# Fitting a minibinder to a CBS domain-containing protein

A lone phenylalanine sits among leucines, valines and isoleucines at a site on our target, a CBS domain-containing protein from Euteleostomi. The binder is a helical miniprotein of 63 residues.

Target sequence: MSEMPKPAFMKKNLDELGIGTYHNIAFIHPDTPIIKALNIFVERRISALPVVDESGKVVDIYSKFDVINLAAEKTYNNLDITVTQALQHRSQYFEGVVKCSMLETLETIVDRIVKAEVHRLVVVNEADSIVGIISLSDILQALVLTPAGAKQKENESE

Starting binder: SEEEREDRLERAFYLSKIFISLAKRNGGDSEKISRARSIMERAIKTGDDDVSEVVAALKELFD

Backbone model:
Amino acid sequence: MSEMPKPAFMKKNLDELGIGTYHNIAFIHPDTPIIKALNIFVERRISALPVVDESGKVVDIYSKFDVINLAAEKTYNNLDITVTQALQHRSQYFEGVVKCSMLETLETIVDRIVKAEVHRLVVVNEADSIVGIISLSDILQALVLTPAGAKQKENESE
Amino acid sequence: SEEEREDRLERAFYLSKIFISLAKRNGGDSEKISRARSIMERAIKTGDDDVSEVVAALKELFD
């Protein structure tokens, strides 16, 4: 039933579309107490935090979904544990952080999100260092609520 | 313009099918999924280019 042609915007990359969050990126470390991460979720009004190691590389992501899963495992009363300890209780179907590059097409990024069953990807550079975050909400907001996803007057010949 | 309206509806419809499918695979709330589908179908039927309600319903699937 649905051999629908892919819209042209799906073949553009994140840089061309100008979507995602690339400034003032909040992140945490493996030894960060989760109570601190929860405070950041509230204060910054964000739903996920990249986990960055001592070398500056992205090694995981901690999200509000991970908080829900932790509570479901009845460890809710101890918020002094570290991010590493909290993630040991993560579902066996979750395999860690999923990353992308600004040069990958939206089609590839959406397919990766769907196949990995995640809600966001960490955008990294060639050194595996964080440069941004792209979420399902960012995609919806930018592409559905703004005309053509245009960032403005790029090479107007008229 | 009508061309911009059709383009926004096309994007909303394409992304909605993907996001609803993802919510189902993640064991999402069936009432929220049914509501999001209904809002999307109504937007397509009426040709309403203000898809803010569709976007809000889709975002709720992953809250």
């Amino acid at each position: 039933m649905s051999e629908m042609p892919k819209p042209a915007f799906m073949k553009k990359n994140l840089d061309e579309l100008g979507i995602g969050t690339y400034h003032n990126i909040a992140f945490i470390h493996p030894d960060t107490p989760i109570i601190k991460a929860l405070n950041i979720f509230v204060e910054r009004r964000i739903s996920a935090l990249p986990v960055v190691d001592e070398s500056g590389k992205v090694v995981d992501i901690y999200s509000k979904f991970d908080v829900i899963n932790l509570a479901a495992e009845k460890t809710y009363n101890n918020l002094d544990i570290t991010v590493t300890q909290a993630l040991q209780h993560r579902s066996q179907y979750f395999e860690g952080v999923v990353k992308c590059s600004m040069l990958e097409t939206l089609e590839t990024i959406v397919d990766r999100i769907v196949k990995a069953e995640v809600h966001r990807l960490v955008v990294v550079n060639e050194a595996d260092s964080i440069v941004g975050i792209i979420s399902l909400s960012d995609i919806l907001q930018a592409l559905v609520l703004t005309p053509a996803g245009a960032k403005q007057k790029e090479n107007e010949s008229e | 313009s009508e061309e911009e309206r059709e383009d926004r509806l096309e994007r909303a419809f394409y992304l909605s099918k993907i996001f609803i499918s993802l919510a189902k695979r993640n064991g999402g709330d069936s009432e929220k999924i049914s509501r999001a589908r209904s809002i999307m179908e109504r937007a397509i039927k009426t040709g309403d280019d203000d898809v803010s309600e569709v976007v809000a319903a889709l975002k709720e699937l992953f809250d």

Every structure and every effect on binding here is a model's prediction, not a measurement. Each round mutates the baseline, the best binder so far. Residues belong to the binder unless marked as the target's.

## Round 1

What do E to F at position 10, L to F at 15 and R to Y at 25 do?

Prediction: The modelled interface deteriorates. L15 originally rests against target F9 and L140, where a ring may fit poorly, but the variant cannot be placed reliably.

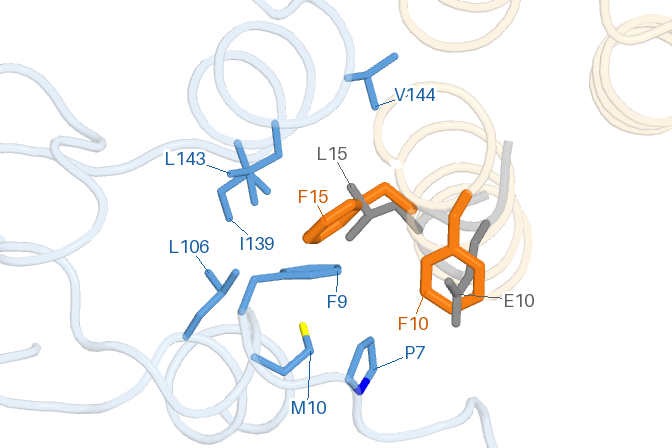
L to F at 15 and E to F at 10 (old side chains gray, new orange), with target P7, F9 and L143 in blue. Here and below, any dashes link polar atoms that lie close in one sampled model; the text goes by what most predictions agree on, which may be fewer bonds.

## Round 2

How about L to Y at position 15 and S to M at 52?

Prediction: The pair is deleterious in the model, and its pose is uncertain. S52 only grazed target L145, so suspicion again falls on an aromatic ring at 15.

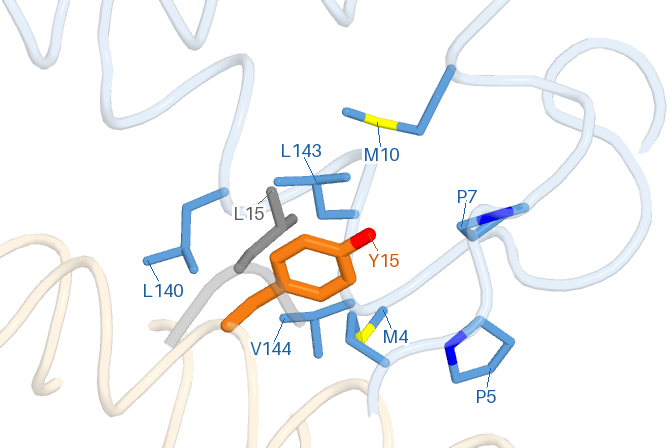
L to Y at 15, with target M10, L140 and L143.

## Round 3

What follows from R to I at position 8, V to I at 51 and L to F at 58?

Prediction: The design is less likely to bind, by the model. V51 and L58 already meet target V144 and L140, respectively. Larger residues may crowd them, though no dependable pose shows this.

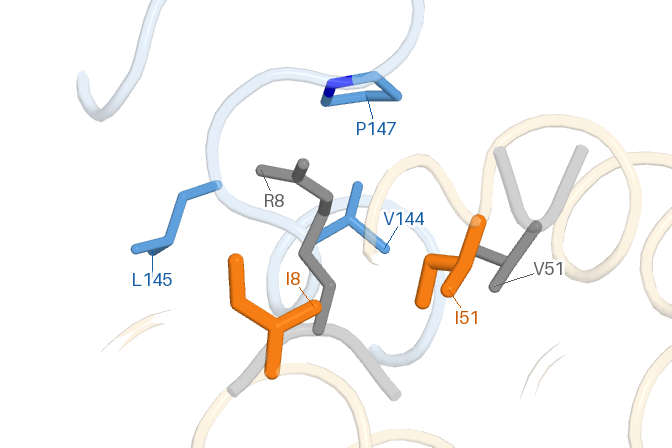
V to I at 51 and R to I at 8, with target V144, L145 and P147.

## Round 4

What about I to P at position 18, L to M at 22 and K to E at 59?

Prediction: The modelled interface improves, and this becomes the baseline. M22 extends beyond target V114 to target I113 and E117. E59 hydrogen-bonds to target S137 and Q141, which lysine only brushed; a carboxylate suits such hydroxyl and amide donors. P18 makes little contact, and no mutation can be credited alone.

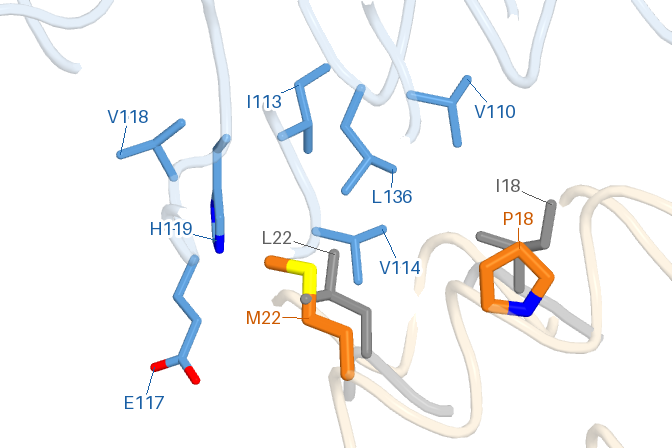
L to M at 22 and I to P at 18, with target I113, V114 and E117.

## Round 5

How do E to A at position 10, F to Y at 13 and N to Q at 26 fare?

Prediction: They are strongly beneficial in the model and are carried forward. A10 nestles against target M4 and P7, Y13 adds target M1 to its contact with target M4, and the longer Q26 hydrogen-bonds to the backbone of target E117. Unmutated Y14 gains a bond to the backbone of target M4. Alanine may let the target's N-terminal loop settle closer.

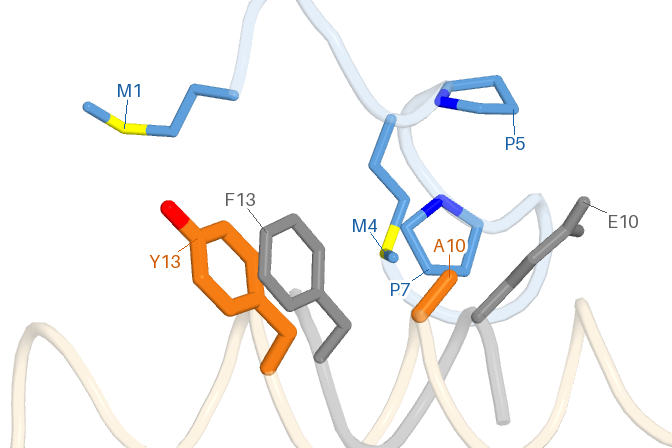
E to A at 10 and F to Y at 13, with target M1, M4 and P7.

## Round 6

What comes of E to A at position 4, R to H at 8 and A to R at 10?

Prediction: The modelled interface deteriorates sharply. Positions 4 and 8 make no lasting contact before or after, while R10 trades target P7 for target P5. A long, charged chain probably suits this nonpolar spot poorly.

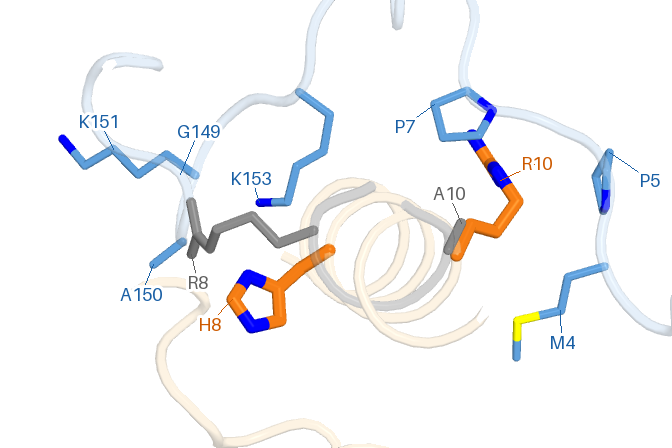
A to R at 10 and R to H at 8, with target M4, P5 and P7.

## Round 7

And D to E at position 7 with S to T at 52?

Prediction: The pair is neutral in the model, so the baseline stays. E7 reaches target P7, but A10 loses that contact and Y14 loses its backbone bond, perhaps cancelling the gain. T52, like serine, only skims target V144.

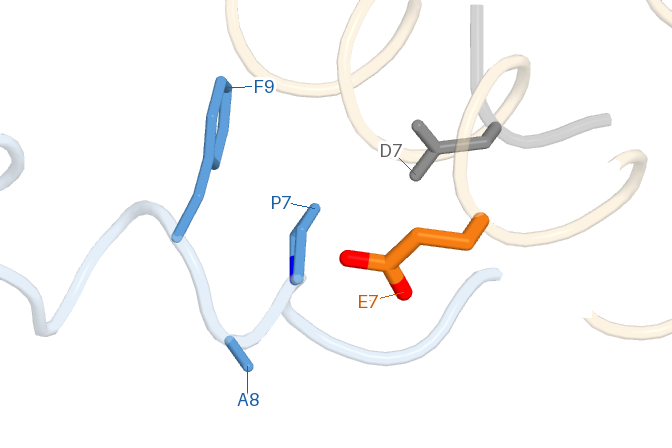
D to E at 7, with target P7, A8 and F9.

## Round 8

What happens with R to D at position 8 and A to W at 10?

Prediction: Binding becomes less likely, by the model. W10 keeps alanine's contacts and bonds to the backbone of target P5, yet Y14 loses its hold on target M4 and P5. The bulky ring seems to gain at its neighbour's expense.

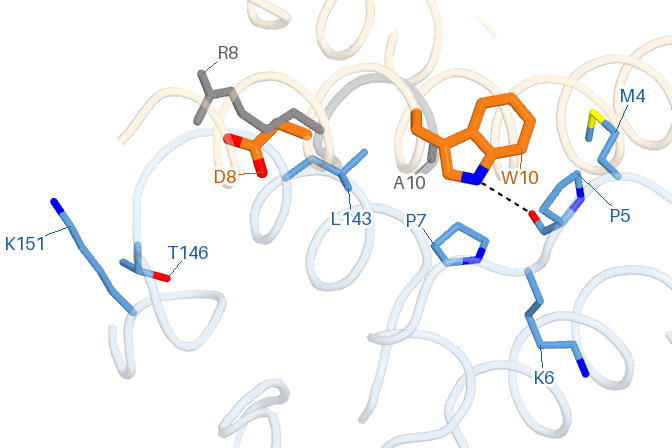
A to W at 10 and R to D at 8, with target M4, P5, P7 and L143.

## Round 9

What of L to I at position 15, F to L at 19 and L to P at 58?

Prediction: The set is strongly deleterious in the model, leaving no trustworthy pose. In the baseline, these residues cover a hydrophobic patch that includes target F9, L136, I139 and L140. Reshaping them may leave gaps, and proline may distort the binder's third helix.

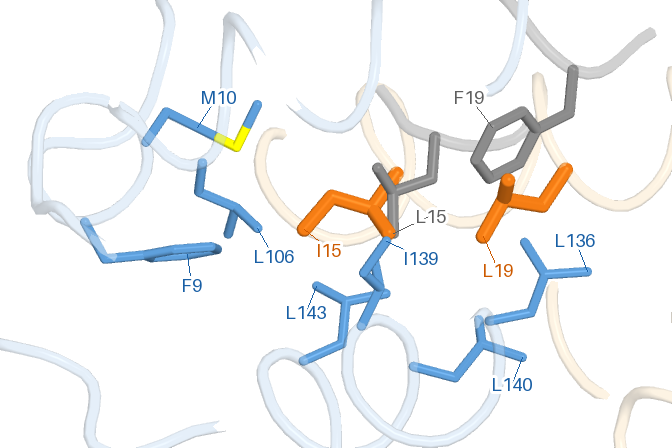
L to I at 15 and F to L at 19, with target F9, L136, I139 and L140.

## Round 10

How does the binder take Y to Q at position 14, P to Y at 18 and R to H at 25?

Prediction: It is far less likely to bind, by the model. Its placement is unclear, but the mutations endanger Y14's grip on the target's N-terminal loop and R25's salt bridge to target E117.

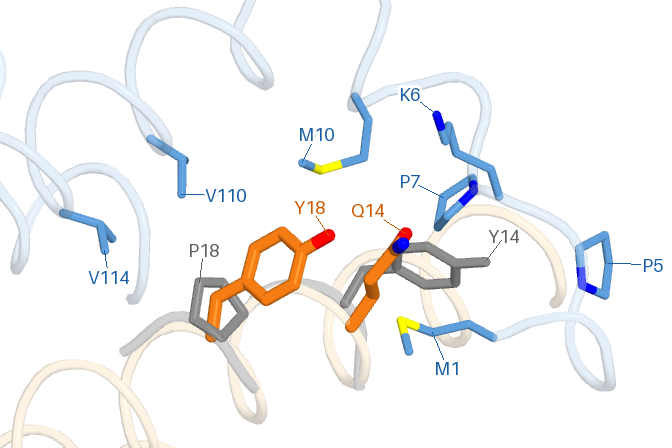
Y to Q at 14 and P to Y at 18, overlaid on the baseline pose with target P5, P7 and V110.

## Round 11

What results from A to M at position 10, P to V at 18 and M to L at 22?

Prediction: The modelled interface deteriorates greatly. A10 lay against target M4 and P7, P18 against target V110, and M22 around target V114. Without a reliable new pose, the contacts cannot identify the cause.

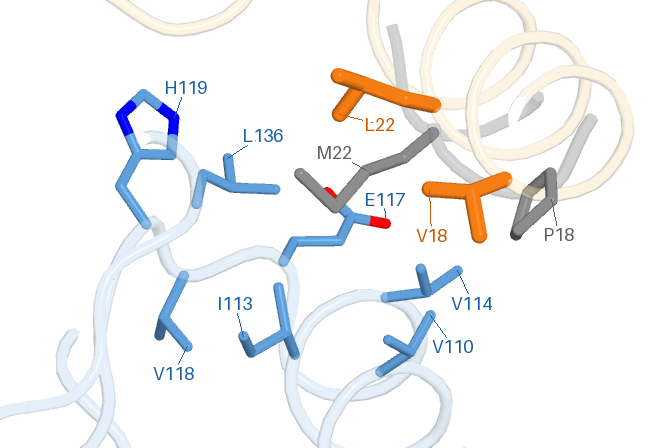
M to L at 22 and P to V at 18, overlaid on the baseline pose with target V110, V114 and E117.

## Round 12

What do S to W at position 52 and F to L at 62 bring?

Prediction: The model finds them strongly deleterious. W52 gains contact with target Q141 and V144, while L62 keeps target L136 but loses target H119. An aromatic ring against that histidine may matter more than added bulk at 52.

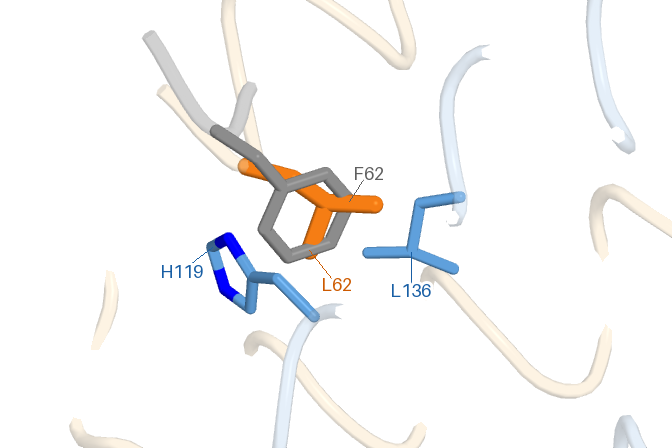
F to L at 62, with target H119 and L136.

## Round 13

How about A to V at position 12 and Q to R at 26?

Prediction: Binding is much less likely, by the model. R26 keeps glutamine's contacts and adds a hydrogen bond to target H119, and V12 stays marginal. These local contacts do not explain the drop, although E59 loses target S137 and L140.

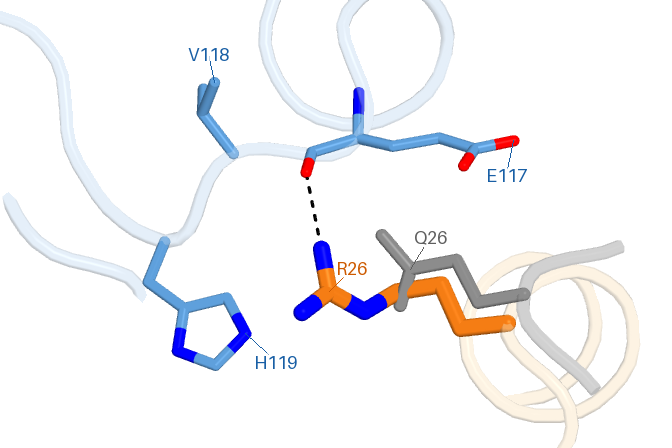
Q to R at 26, with target E117, V118 and H119.

## Round 14

What follows Y to L at position 13, P to I at 18 and S to A at 52?

Prediction: The modelled interface deteriorates markedly. L13 loses target M1, A10 loses target P7, and Y14's backbone bond disappears, suggesting a looser hold on the target's loop. I18 meets target V110 as proline did.

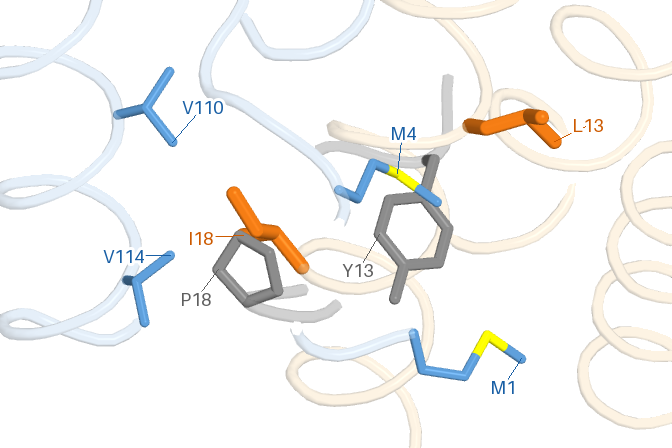
P to I at 18 and Y to L at 13, with target M1, M4 and V110.

## Round 15

Where do A to E at position 10, A to V at 12 and E to K at 59 lead?

Prediction: They are highly deleterious in the model. E10 loses target P7, and K59 still touches target S137 but no longer hydrogen-bonds to it. Either reversion could contribute, as could V12.

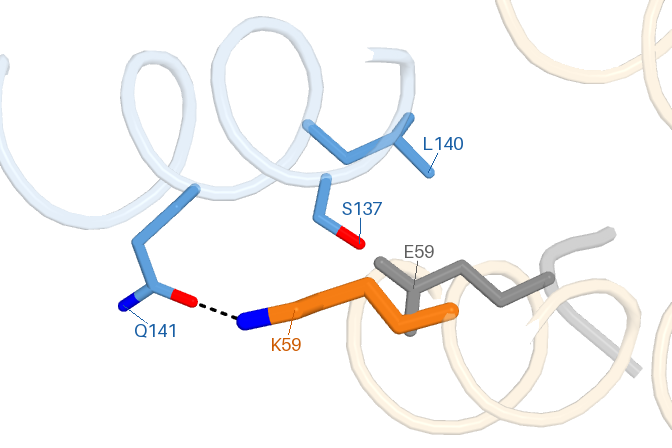
E to K at 59, with target S137, L140 and Q141.

## Round 16

What about R to N at position 8, Y to Q at 14 and R to D at 25?

Prediction: The design is far less likely to bind, by the model, and has no settled pose. Glutamine lacks the ring that lay along target P5, K6 and P7, and aspartate may repel target E117 where arginine attracted it.

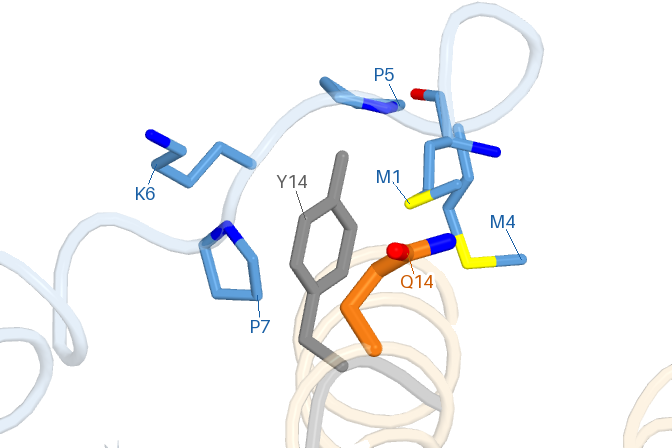
Y to Q at 14, overlaid on the baseline pose with target M4, P5, K6 and P7.

## Round 17

How do P to Q at position 18 and L to F at 58 fare?

Prediction: The modelled interface deteriorates severely. The positions keep their respective partners, target V110 and L140, but F19 loses target V110 and Y14 loses target M4 and P5. The larger side chains may shift the binder's seating.

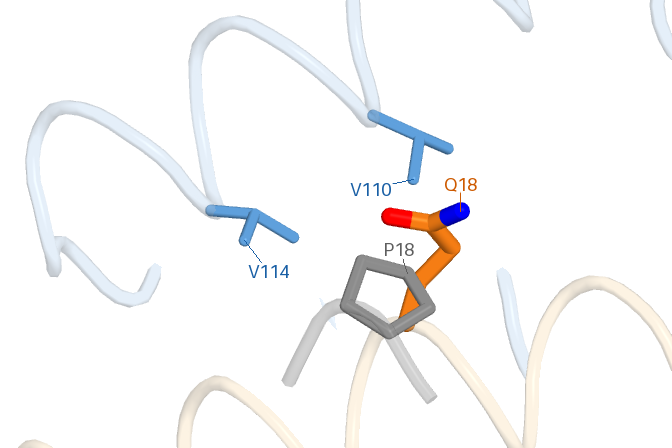
P to Q at 18, with target V110 and V114.

## Round 18

What happens with S to G at position 52 and L to Q at 58?

Prediction: The model rates the pair strongly deleterious. Q58 still meets target L140, but a polar amide is probably a poor partner for leucine. Glycine may also loosen the binder's helix, and P18 slips off target V110.

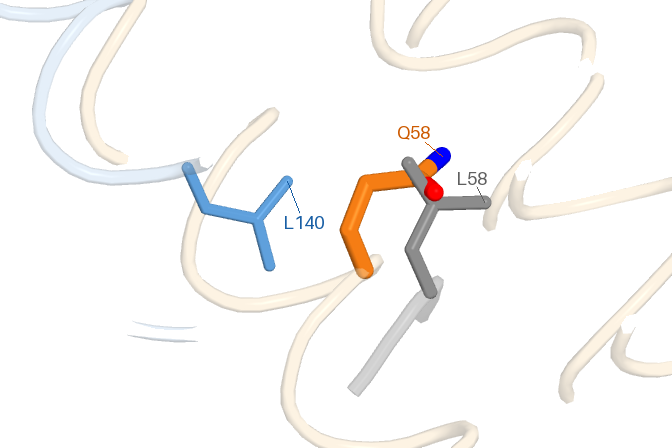
L to Q at 58, with target L140.

## Round 19

What comes of M to L at position 22 and Q to E at 26?

Prediction: The modelled interface improves, giving a new baseline. L22 exchanges target I113 for target L136. E26 leaves target E117 to hydrogen-bond with target H119, a plausible partner for a carboxylate, while R25 gains a bond to the backbone of target K115. Neither mutation is tested alone, but leucine's return suggests that round 11's trouble lay at 10 or 18.

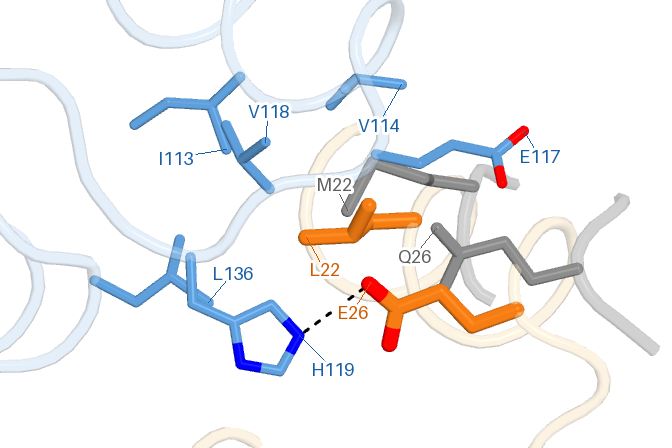
M to L at 22 and Q to E at 26, with target V114, E117, H119 and L136.

## What this target wants

The best design comes from round 19 and is far more likely to bind than the start, by the model. It differs from the start at A10, Y13, P18, E26 and E59.

Final binder: SEEEREDRLARAYYLSKPFISLAKREGGDSEKISRARSIMERAIKTGDDDVSEVVAALEELFD

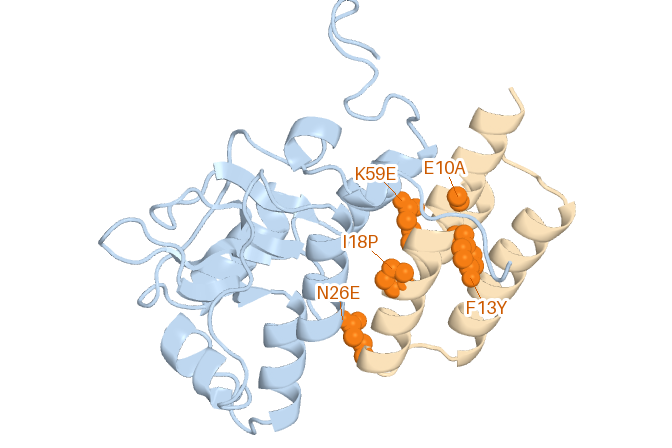
The final complex, with the target pale blue, the binder pale orange and side chains that differ from the start as orange spheres.

The predictions favor a hydrophobic centre: L15 against target F9, M10, I139 and L143, F19 against target L136, I139 and L140, and L58 against target L140. Beside these, compact P18 meets target V110, and leucine or methionine at 22 covers target V114.

Along the target's N-terminal loop, they favor a small residue at 10 and tyrosines at 13 and 14, which combine packing with hydrogen bonds. At the other end, they favor R25 paired with target E117, and acidic E26 and aromatic F62 against target H119. Glutamate is also the favored residue at 59, although its hydrogen bonds do not persist in the final model.

The predictions argue against bulk or charge at 10, aromatic rings at 15, and replacing Y14, R25 or L58. Because the mutations always come in groups, these preferences are inferences. A new contact is no guarantee of progress, so check what the other residues lose when one gains.